# Reshaping a nanobody against a MoaD/ThiS family protein

The surface this nanobody covers is a helix and a neighbouring strand, with adjoining loops, on a MoaD/ThiS family protein from Desulfurococcaceae. All structures and binding outcomes here are computed predictions, not measurements.

Target: MPRIIVEYKMWLREKIGKEYEELELSPGSTLADLVTELVSKYSVLKNIMGDHGGTGLITLVNGRTVPSNYVLKDGDKVIVLPPVSGG

Starting nanobody: EVQLVESGGGLVQAGGSLRLSCAASGRTSSTYAMGWFRQAPGKERTFVARISLSVGIRYYADSVKGRFTISRDNAKNTVYLQMNSLKPEDTAIYYCAADEGGNDGDEYNYWGQGTQVTVSS

In silico complex, binder last:
């Protein structure tokens, strides 16, 4: 069972109420699967995905962007950033 | 409407194991996730574990990591909590909950009536 850490950066930490959380994934889970779950769990993330005409959450896996079908591996660190800082 | 019925609670010695079940019925097609919470006497209800029903992502409270496992039977609309290495501080009423979305974090739409777990020293 892959275990990953999701970190929430900038003002997302306050809105979500946590800096990070550890998740266990089913084998084969992709970044898209993770985003779907996080959007379902946190209304602030759902609103970001819906509010900006295709501008969505910024996600980094181990410090870089990856395709949404990237299969998450044990020990991956996913950083979630809000779009455009300054709000 | 979703109805949740917990079962499997009881009295167990410290170090022992129990398996809780939560059967969901009604209009379950909108449920994104299910979880377990617990409430000890005189304390607030606290998060134990959550499973996403579509993607199988699992979350655990730090106090139960490595000892408790949440799982799902896709054929039965049933979620389980396997509790191993039980401690007296795990004594609580355990509640099953269902999340239909539109909430924040640990806010859930439907709750069961709870099942008592008592761990003796």
């Amino acid at each position: 069972m892959p275990r990953i850490i999701v970190e929430y950066k900038m003002w997302l930490r306050e809105k979500i109420g946590k800096e990070y959380e550890e998740l266990e994934l089913s084998p084969g889970s992709t970044l898209a699967d993770l985003v779907t779950e996080l959007v379902s769990k946190y209304s602030v993330l759902k609103n970001i995905m819906g509010d900006h005409g295709g501008t969505g959450l910024i996600t980094l896996v181990n410090g870089r962007t990856v395709p949404s079908n990237y299969v998450l591996k044990d020990g991956d660190k996913v950083i979630v950033l809000p779009p455009v800082s300054g709000g | 409407e979703v109805q949740l019925v917990e079962s499997g609670g009881g009295l167990v010695q410290a170090g022992g194991s129990l398996r809780l079940s939560c059967a969901a019925s009604g209009r379950t097609s909108s449920t994104y996730a299910m979880g377990w919470f617990r409430q000890a006497p005189g304390k607030e209800r606290t998060f134990v574990a959550r499973i996403s029903l579509s993607v199988g992502i699992r979350y655990y409270a730090d106090s139960v990591k490595g000892r408790f496992t949440i799982s799902r039977d896709n054929a039965k609309n049933t979620v389980y909590l396997q509790m191993n290495s039980l401690k007296p501080e795990d004594t609580a009423i355990y509640y099953c909950a269902a999340d239909e979305g539109g909430n924040d974090g640990d806010e859930y739409n439907y709750w069961g009536q709870g099942t008592q777990v008592t761990v003796s020293s």

Numbering runs sequentially along each chain rather than by an antibody scheme. The nanobody's CDR2 loop lies across the strand and helix, while CDR3 reaches the helix's end. Every replacement is in the nanobody, and each candidate is built on and compared with the current lead, initially the starting design.

## Around the edges of the site

D99L replaces a CDR3 aspartate that only grazes target S40. Is it predicted to help or hurt?

Result: It hurts badly, leaving no reliable binding pose. So faint a contact cannot explain this; the aspartate may support the loop's shape.

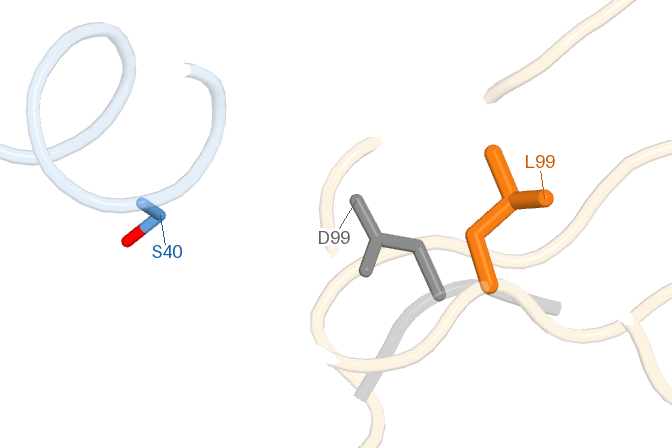
D99L near target S40, with the old side chain gray, the new one orange and target residues blue. These views use one predicted model apiece and draw its polar contacts as dashes; some don't hold up in repeat predictions, and the text doesn't count them.

Y108F removes a hydroxyl from a CDR3 residue with no consistent target contact. Does the modelled variant hold on as well as before?

Result: Yes, and even better, so it becomes the current lead. F108 also stays off the target, but nanobody D106 gains salt bridges to target K18 and K41, while nanobody Y32 loses its packing against S40. The effect is probably indirect, through the positioning of CDR3.

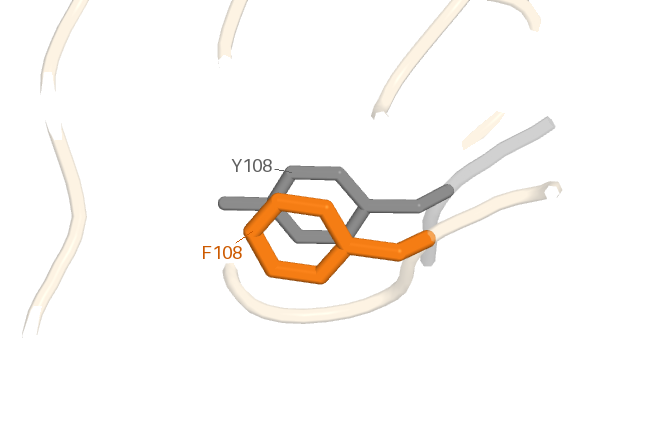
Y108F, with no target residue close enough to draw.

S54I puts a greasy side chain in place of a CDR2 serine that makes no lasting contact. What does it do to predicted binding?

Result: Nothing notable, and it is set aside. I54 brushes target T36 and nanobody V55 now rests against E37, apparently too little to matter.

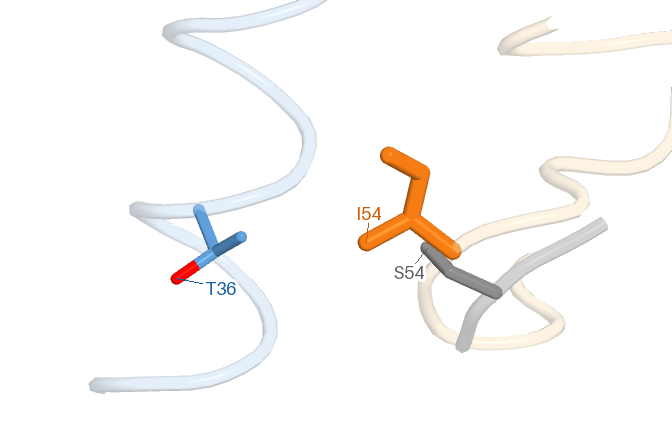
S54I beside target T36.

## CDR3 and CDR2 along the helix

D104N neutralizes a CDR3 aspartate that hydrogen-bonds to target S43, including its backbone. Is it a predicted improvement over the current lead?

Result: Yes, and it is kept. N104 hydrogen-bonds to the backbone of target K15, S43 and V44 and lies against Y42, while nanobody N103 gains a backbone-to-backbone bond with S43. An amide can donate as well as accept hydrogen bonds, which likely suits exposed backbone better than an acid does.

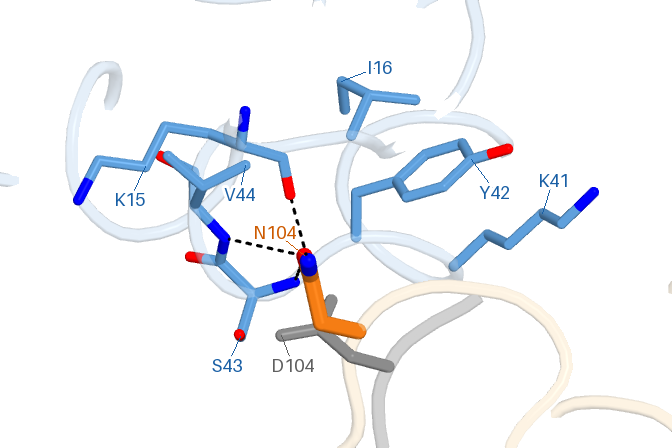
D104N among target K15, Y42, S43 and V44.

S52R/G56T/I57N/Y59R rewrites CDR2. S52 and Y59 hydrogen-bond to target E37, and G56 skims E24 and S26. I57 nestles against L23, L25, L34 and E37, and Y59 against E21, L23, E37 and K41. Does the set help or hurt in the model?

Result: It hurts severely, and no dependable complex emerges. Arginines might seem suited to these acidic residues, but the set removes hydrophobic packing and existing hydrogen bonds together. No single replacement can be blamed from this candidate.

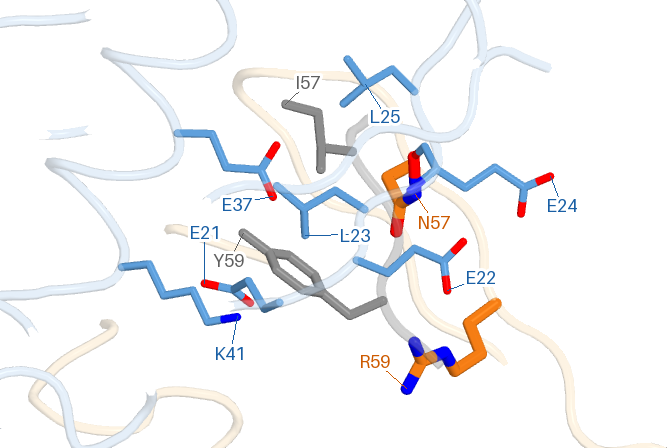
I57N and Y59R near target L23, L25, E37 and K41.

N103Y enlarges the CDR3 residue whose backbone bonds to that of target S43. Is the variant expected to hold on as well as before?

Result: No, it holds on less well and is dropped. Y103 only grazes target K41, Y42 and S43, and the backbone bond disappears, although nanobody Y32 regains S40. In this version of the loop, the ring seems to unsettle the backbone pairing.

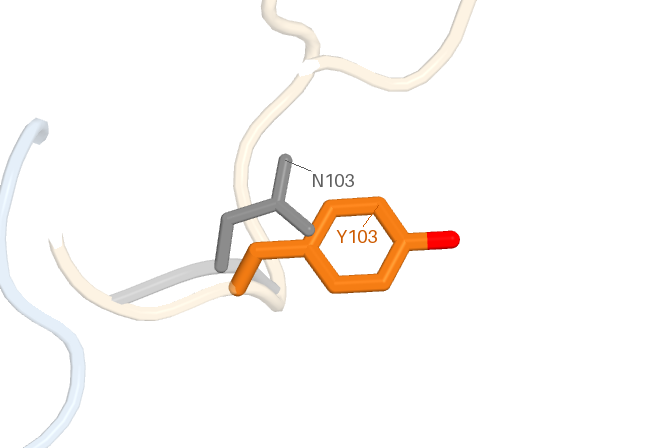
N103Y, with no target residue within drawing range.

D106Y replaces the CDR3 aspartate that forms salt bridges with target K18 and K41. What happens to predicted binding?

Result: It weakens drastically, with no trustworthy placement of the nanobody. A neutral ring cannot balance the lysines' charge, so the lost salt bridges are the likely cause.

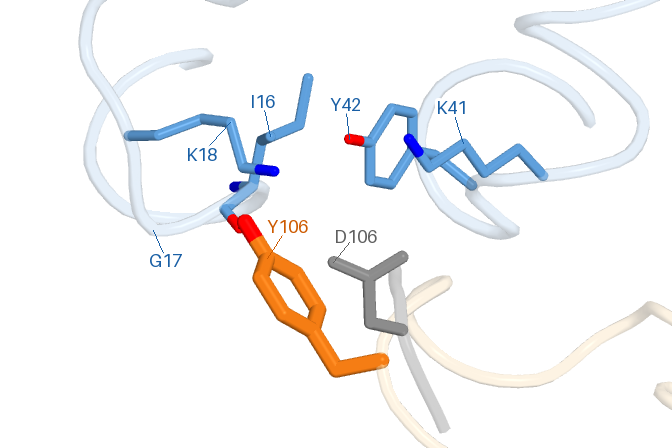
D106Y near target K18, K41 and Y42.

I57H/N104G/G105N/D106L alters both loops. I57 sits on the target's leucines and E37; N104 bonds to the backbone of K15, S43 and V44; G105 pairs its backbone with that of K41; and D106 bridges to K18 and K41. Does the model rate this an improvement?

Result: No, it is a long step backward, without a convincing pose. Losing the charge at 106 could suffice, judging by D106Y, but the effects cannot be separated.

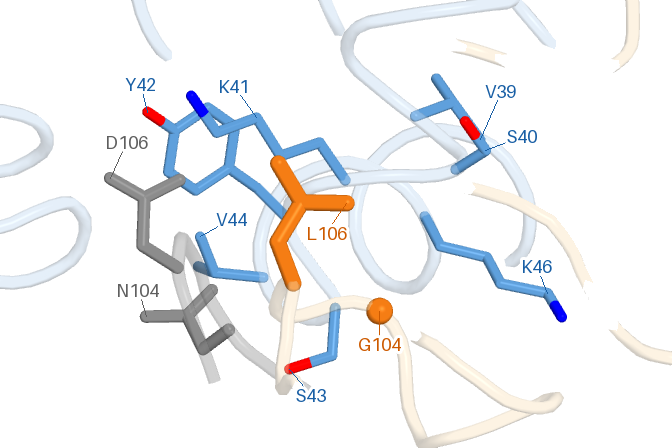
N104G and D106L laid onto the earlier design's pose, near target K41, Y42, S43 and V44.

## The leucine patch and nearby loop positions

I57N, now alone, replaces the isoleucine lying against target L23, L25, L34 and E37. Is it predicted to help or hurt?

Result: It hurts greatly, and the model cannot settle on a complex. Asparagine is similar in size but polar, so this patch probably needs a hydrophobic partner. This replacement could by itself account for the outcome of the earlier CDR2 rewrite.

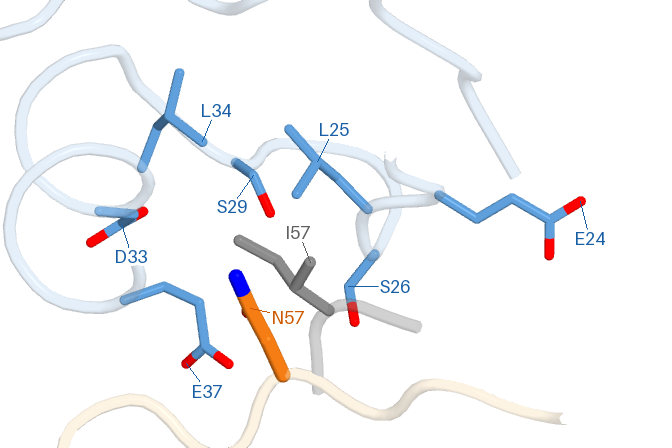
I57N near target L25, D33, L34 and E37.

Y32K/S52Y/I57V/N104Y touches every CDR. Y32 lightly contacts target S40, S52 bonds to E37, I57 covers the leucines, and N104 bonds to target backbone and rests on Y42. Does the modelled variant hold on as well as before?

Result: No, far less well, and its pose is uncertain. Valine stays hydrophobic but covers less, and the tyrosines may crowd polar sites. Which change matters most remains unknown.

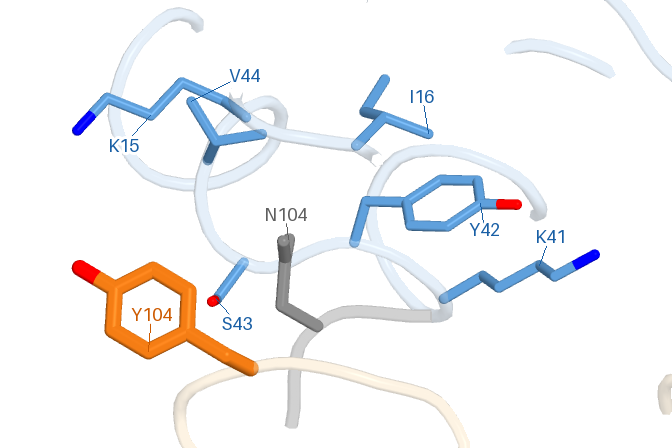
N104Y among target K15, Y42, S43 and V44.

G101R adds a long, positive side chain at a CDR3 glycine with no regular target contact. What does it do to computed binding?

Result: It strengthens binding, and this candidate becomes the current lead. R101 makes no lasting contact itself. Nanobody N103 trades its backbone bond with target S43 for bonds to the backbone of V39 and S40, while N104 lets go of K15 and Y42. Replacing a flexible glycine may favor a different loop shape.

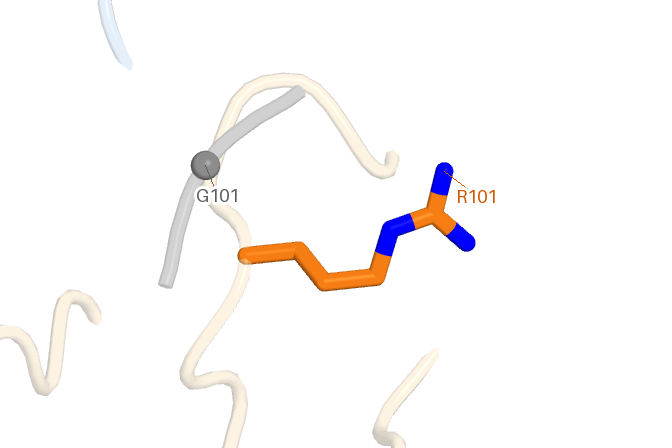
G101R, with no target residue near enough to show.

## The helix face from E37 to K46

V55T adds a hydroxyl to the CDR2 residue resting on target E37. Is it a predicted improvement?

Result: No, it is on par, so the current lead stands. T55 keeps the packing and adds a hydrogen bond to E37, but nanobody I57 loses touch with L34. Gain and loss may cancel.

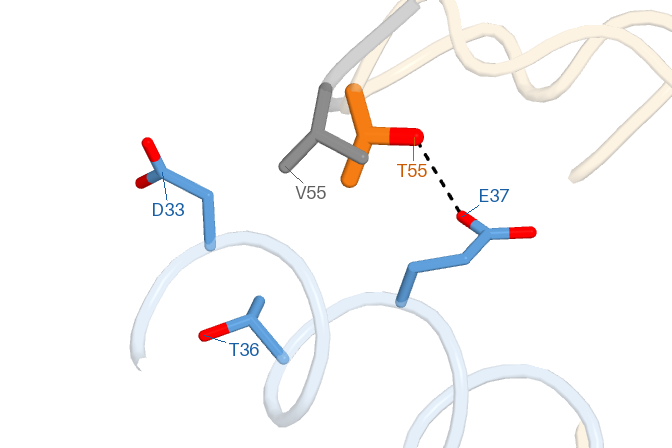
V55T beside target D33, T36 and E37.

R50F replaces a CDR2 arginine that lies against target K41, positive charge beside positive charge. Does it help or hurt in the model?

Result: It hurts heavily, and no credible pose is found. Relieving repulsion looks attractive, and the current contacts do not explain the loss. In the starting design R50 forms a salt bridge with target E37, so its charge may still serve the wider site.

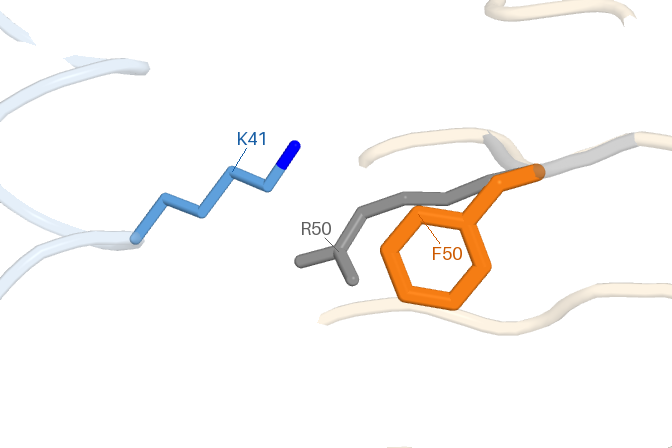
R50F laid onto the earlier design's pose, beside target K41.

N103S shortens a residue that now hydrogen-bonds to target K46 and the backbone of V39 and S40, and leans on S43. Is the variant expected to hold on as well as before?

Result: No, it holds on much less well. S103 merely brushes target K41 and S43, and nanobody N104 loses its backbone bond with K41, though it gains a bond to S43. Serine is probably too short to span the helix end.

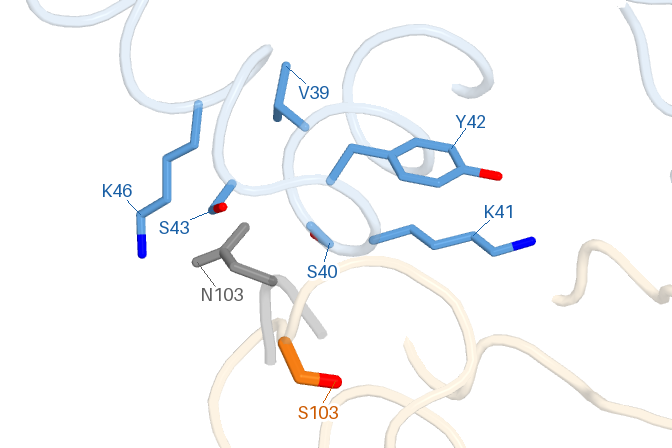
N103S near target V39, S40, S43 and K46.

V55Y puts a large ring in place of the valine on target E37. What happens to predicted binding?

Result: It weakens, and valine stays. Y55 lies against target D33 and T36 instead of E37. Since threonine is tolerated, the difficulty is more likely size than polarity.

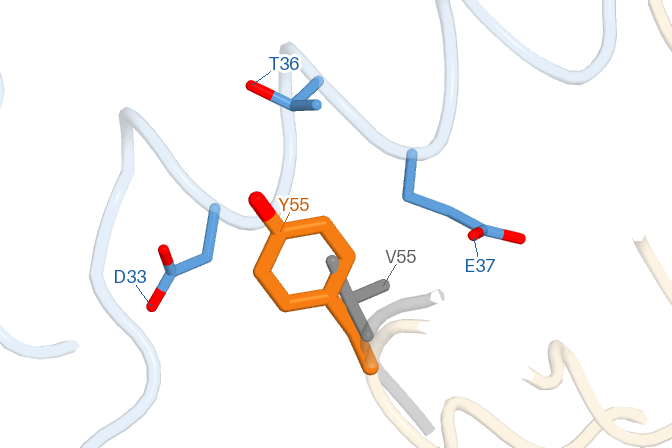
V55Y beside target D33, T36 and E37.

N104E introduces an acid at the residue whose backbone now pairs with that of target K41. Does the model rate it an improvement?

Result: No, it is a major step backward. The backbone bond survives and nanobody D106 even moves away from the like-charged target E21, so the contacts offer no explanation. Together with D104N, this suggests that negative charge is unfavorable here.

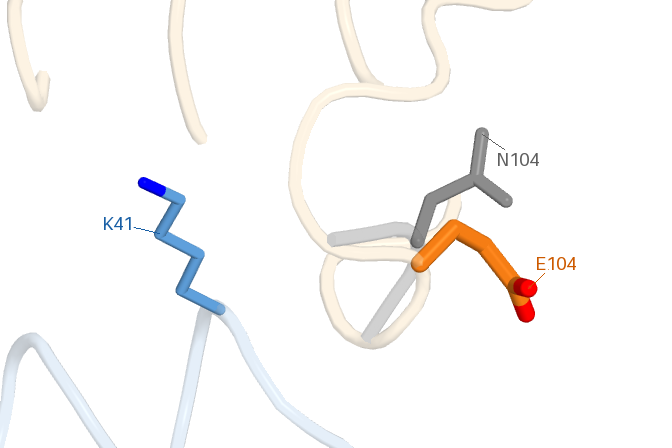
N104E beside target K41.

T31L/S54I/V55T/N103Y combines a CDR1 change with replacements seen singly. T31 and S54 have no consistent contacts, V55 rests on target E37, and N103 engages V39, S40, S43 and K46. Is the set predicted to help or hurt?

Result: It helps, and the whole set is kept. L31 stays off the target, I54 skims T36 and S40, and T55 lies against T36 and E37, hydrogen-bonding to the latter. Nanobody I57 again loses L34. Y103 now spreads over target V39, S40, S43 and K46, with backbone bonds to S40 and S43.

N103Y alone lowered predicted binding before G101R was present, so the reshaped loop or the accompanying replacements may be what accommodates the ring. No individual replacement can take the credit.

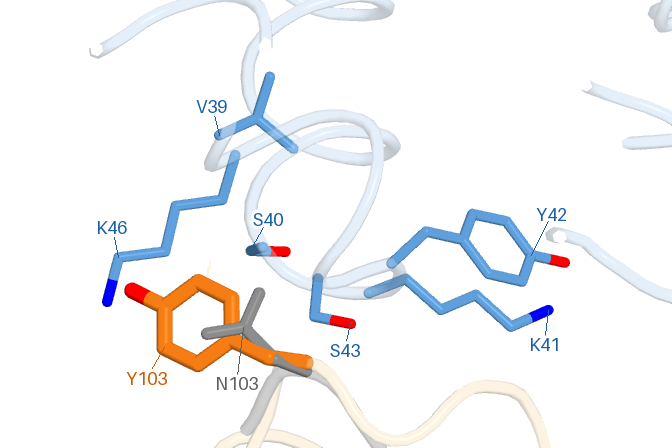
N103Y among target V39, S40, S43 and K46.

## What this target wants

The best design carries T31L/S54I/V55T/G101R/N103Y/D104N/Y108F. Its predicted binding is far better than the start's, and its interface is modelled with confidence.

Final nanobody: EVQLVESGGGLVQAGGSLRLSCAASGRTSSLYAMGWFRQAPGKERTFVARISLITGIRYYADSVKGRFTISRDNAKNTVYLQMNSLKPEDTAIYYCAADERGYNGDEFNYWGQGTQVTVSS

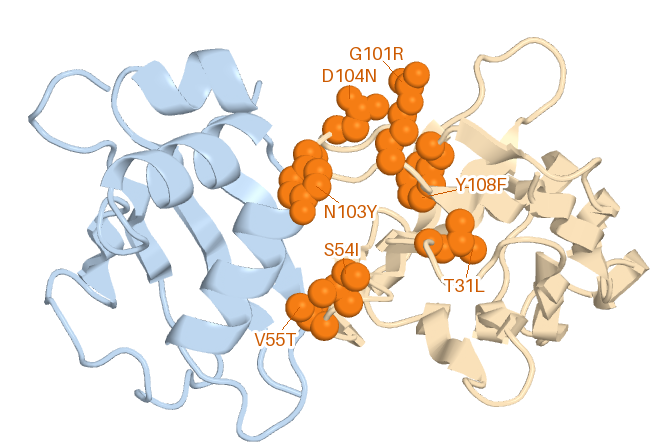
The final complex, with the target pale blue, the nanobody pale orange and side chains that differ from the start as orange spheres.

On the CDR2 side, the predictions favor hydrophobic isoleucine at 57 over target L23 and L25, arginine at 50, and a compact valine or threonine at 55. The hydroxyls of nanobody S52, T55 and Y59 bond to target E37, while R58 and framework K65 pair with target E24 and E22. Of these, S52 and Y59 are never changed alone, and R58 and K65 are untested.

In CDR3, they favor aspartate at 106 facing target K18 and K41, neutral asparagine at 104, and backbone bonds from positions 103 to 105 to the helix end. Position 103 needs reach, from asparagine or, in the right setting, tyrosine. Nanobody D99, R101 and F108 matter despite little or no contact, probably by shaping the loop.

The predictions argue against polar asparagine at 57, rings at 50, 55 or 106, leucine at 99, serine at 103 and an acid at 104.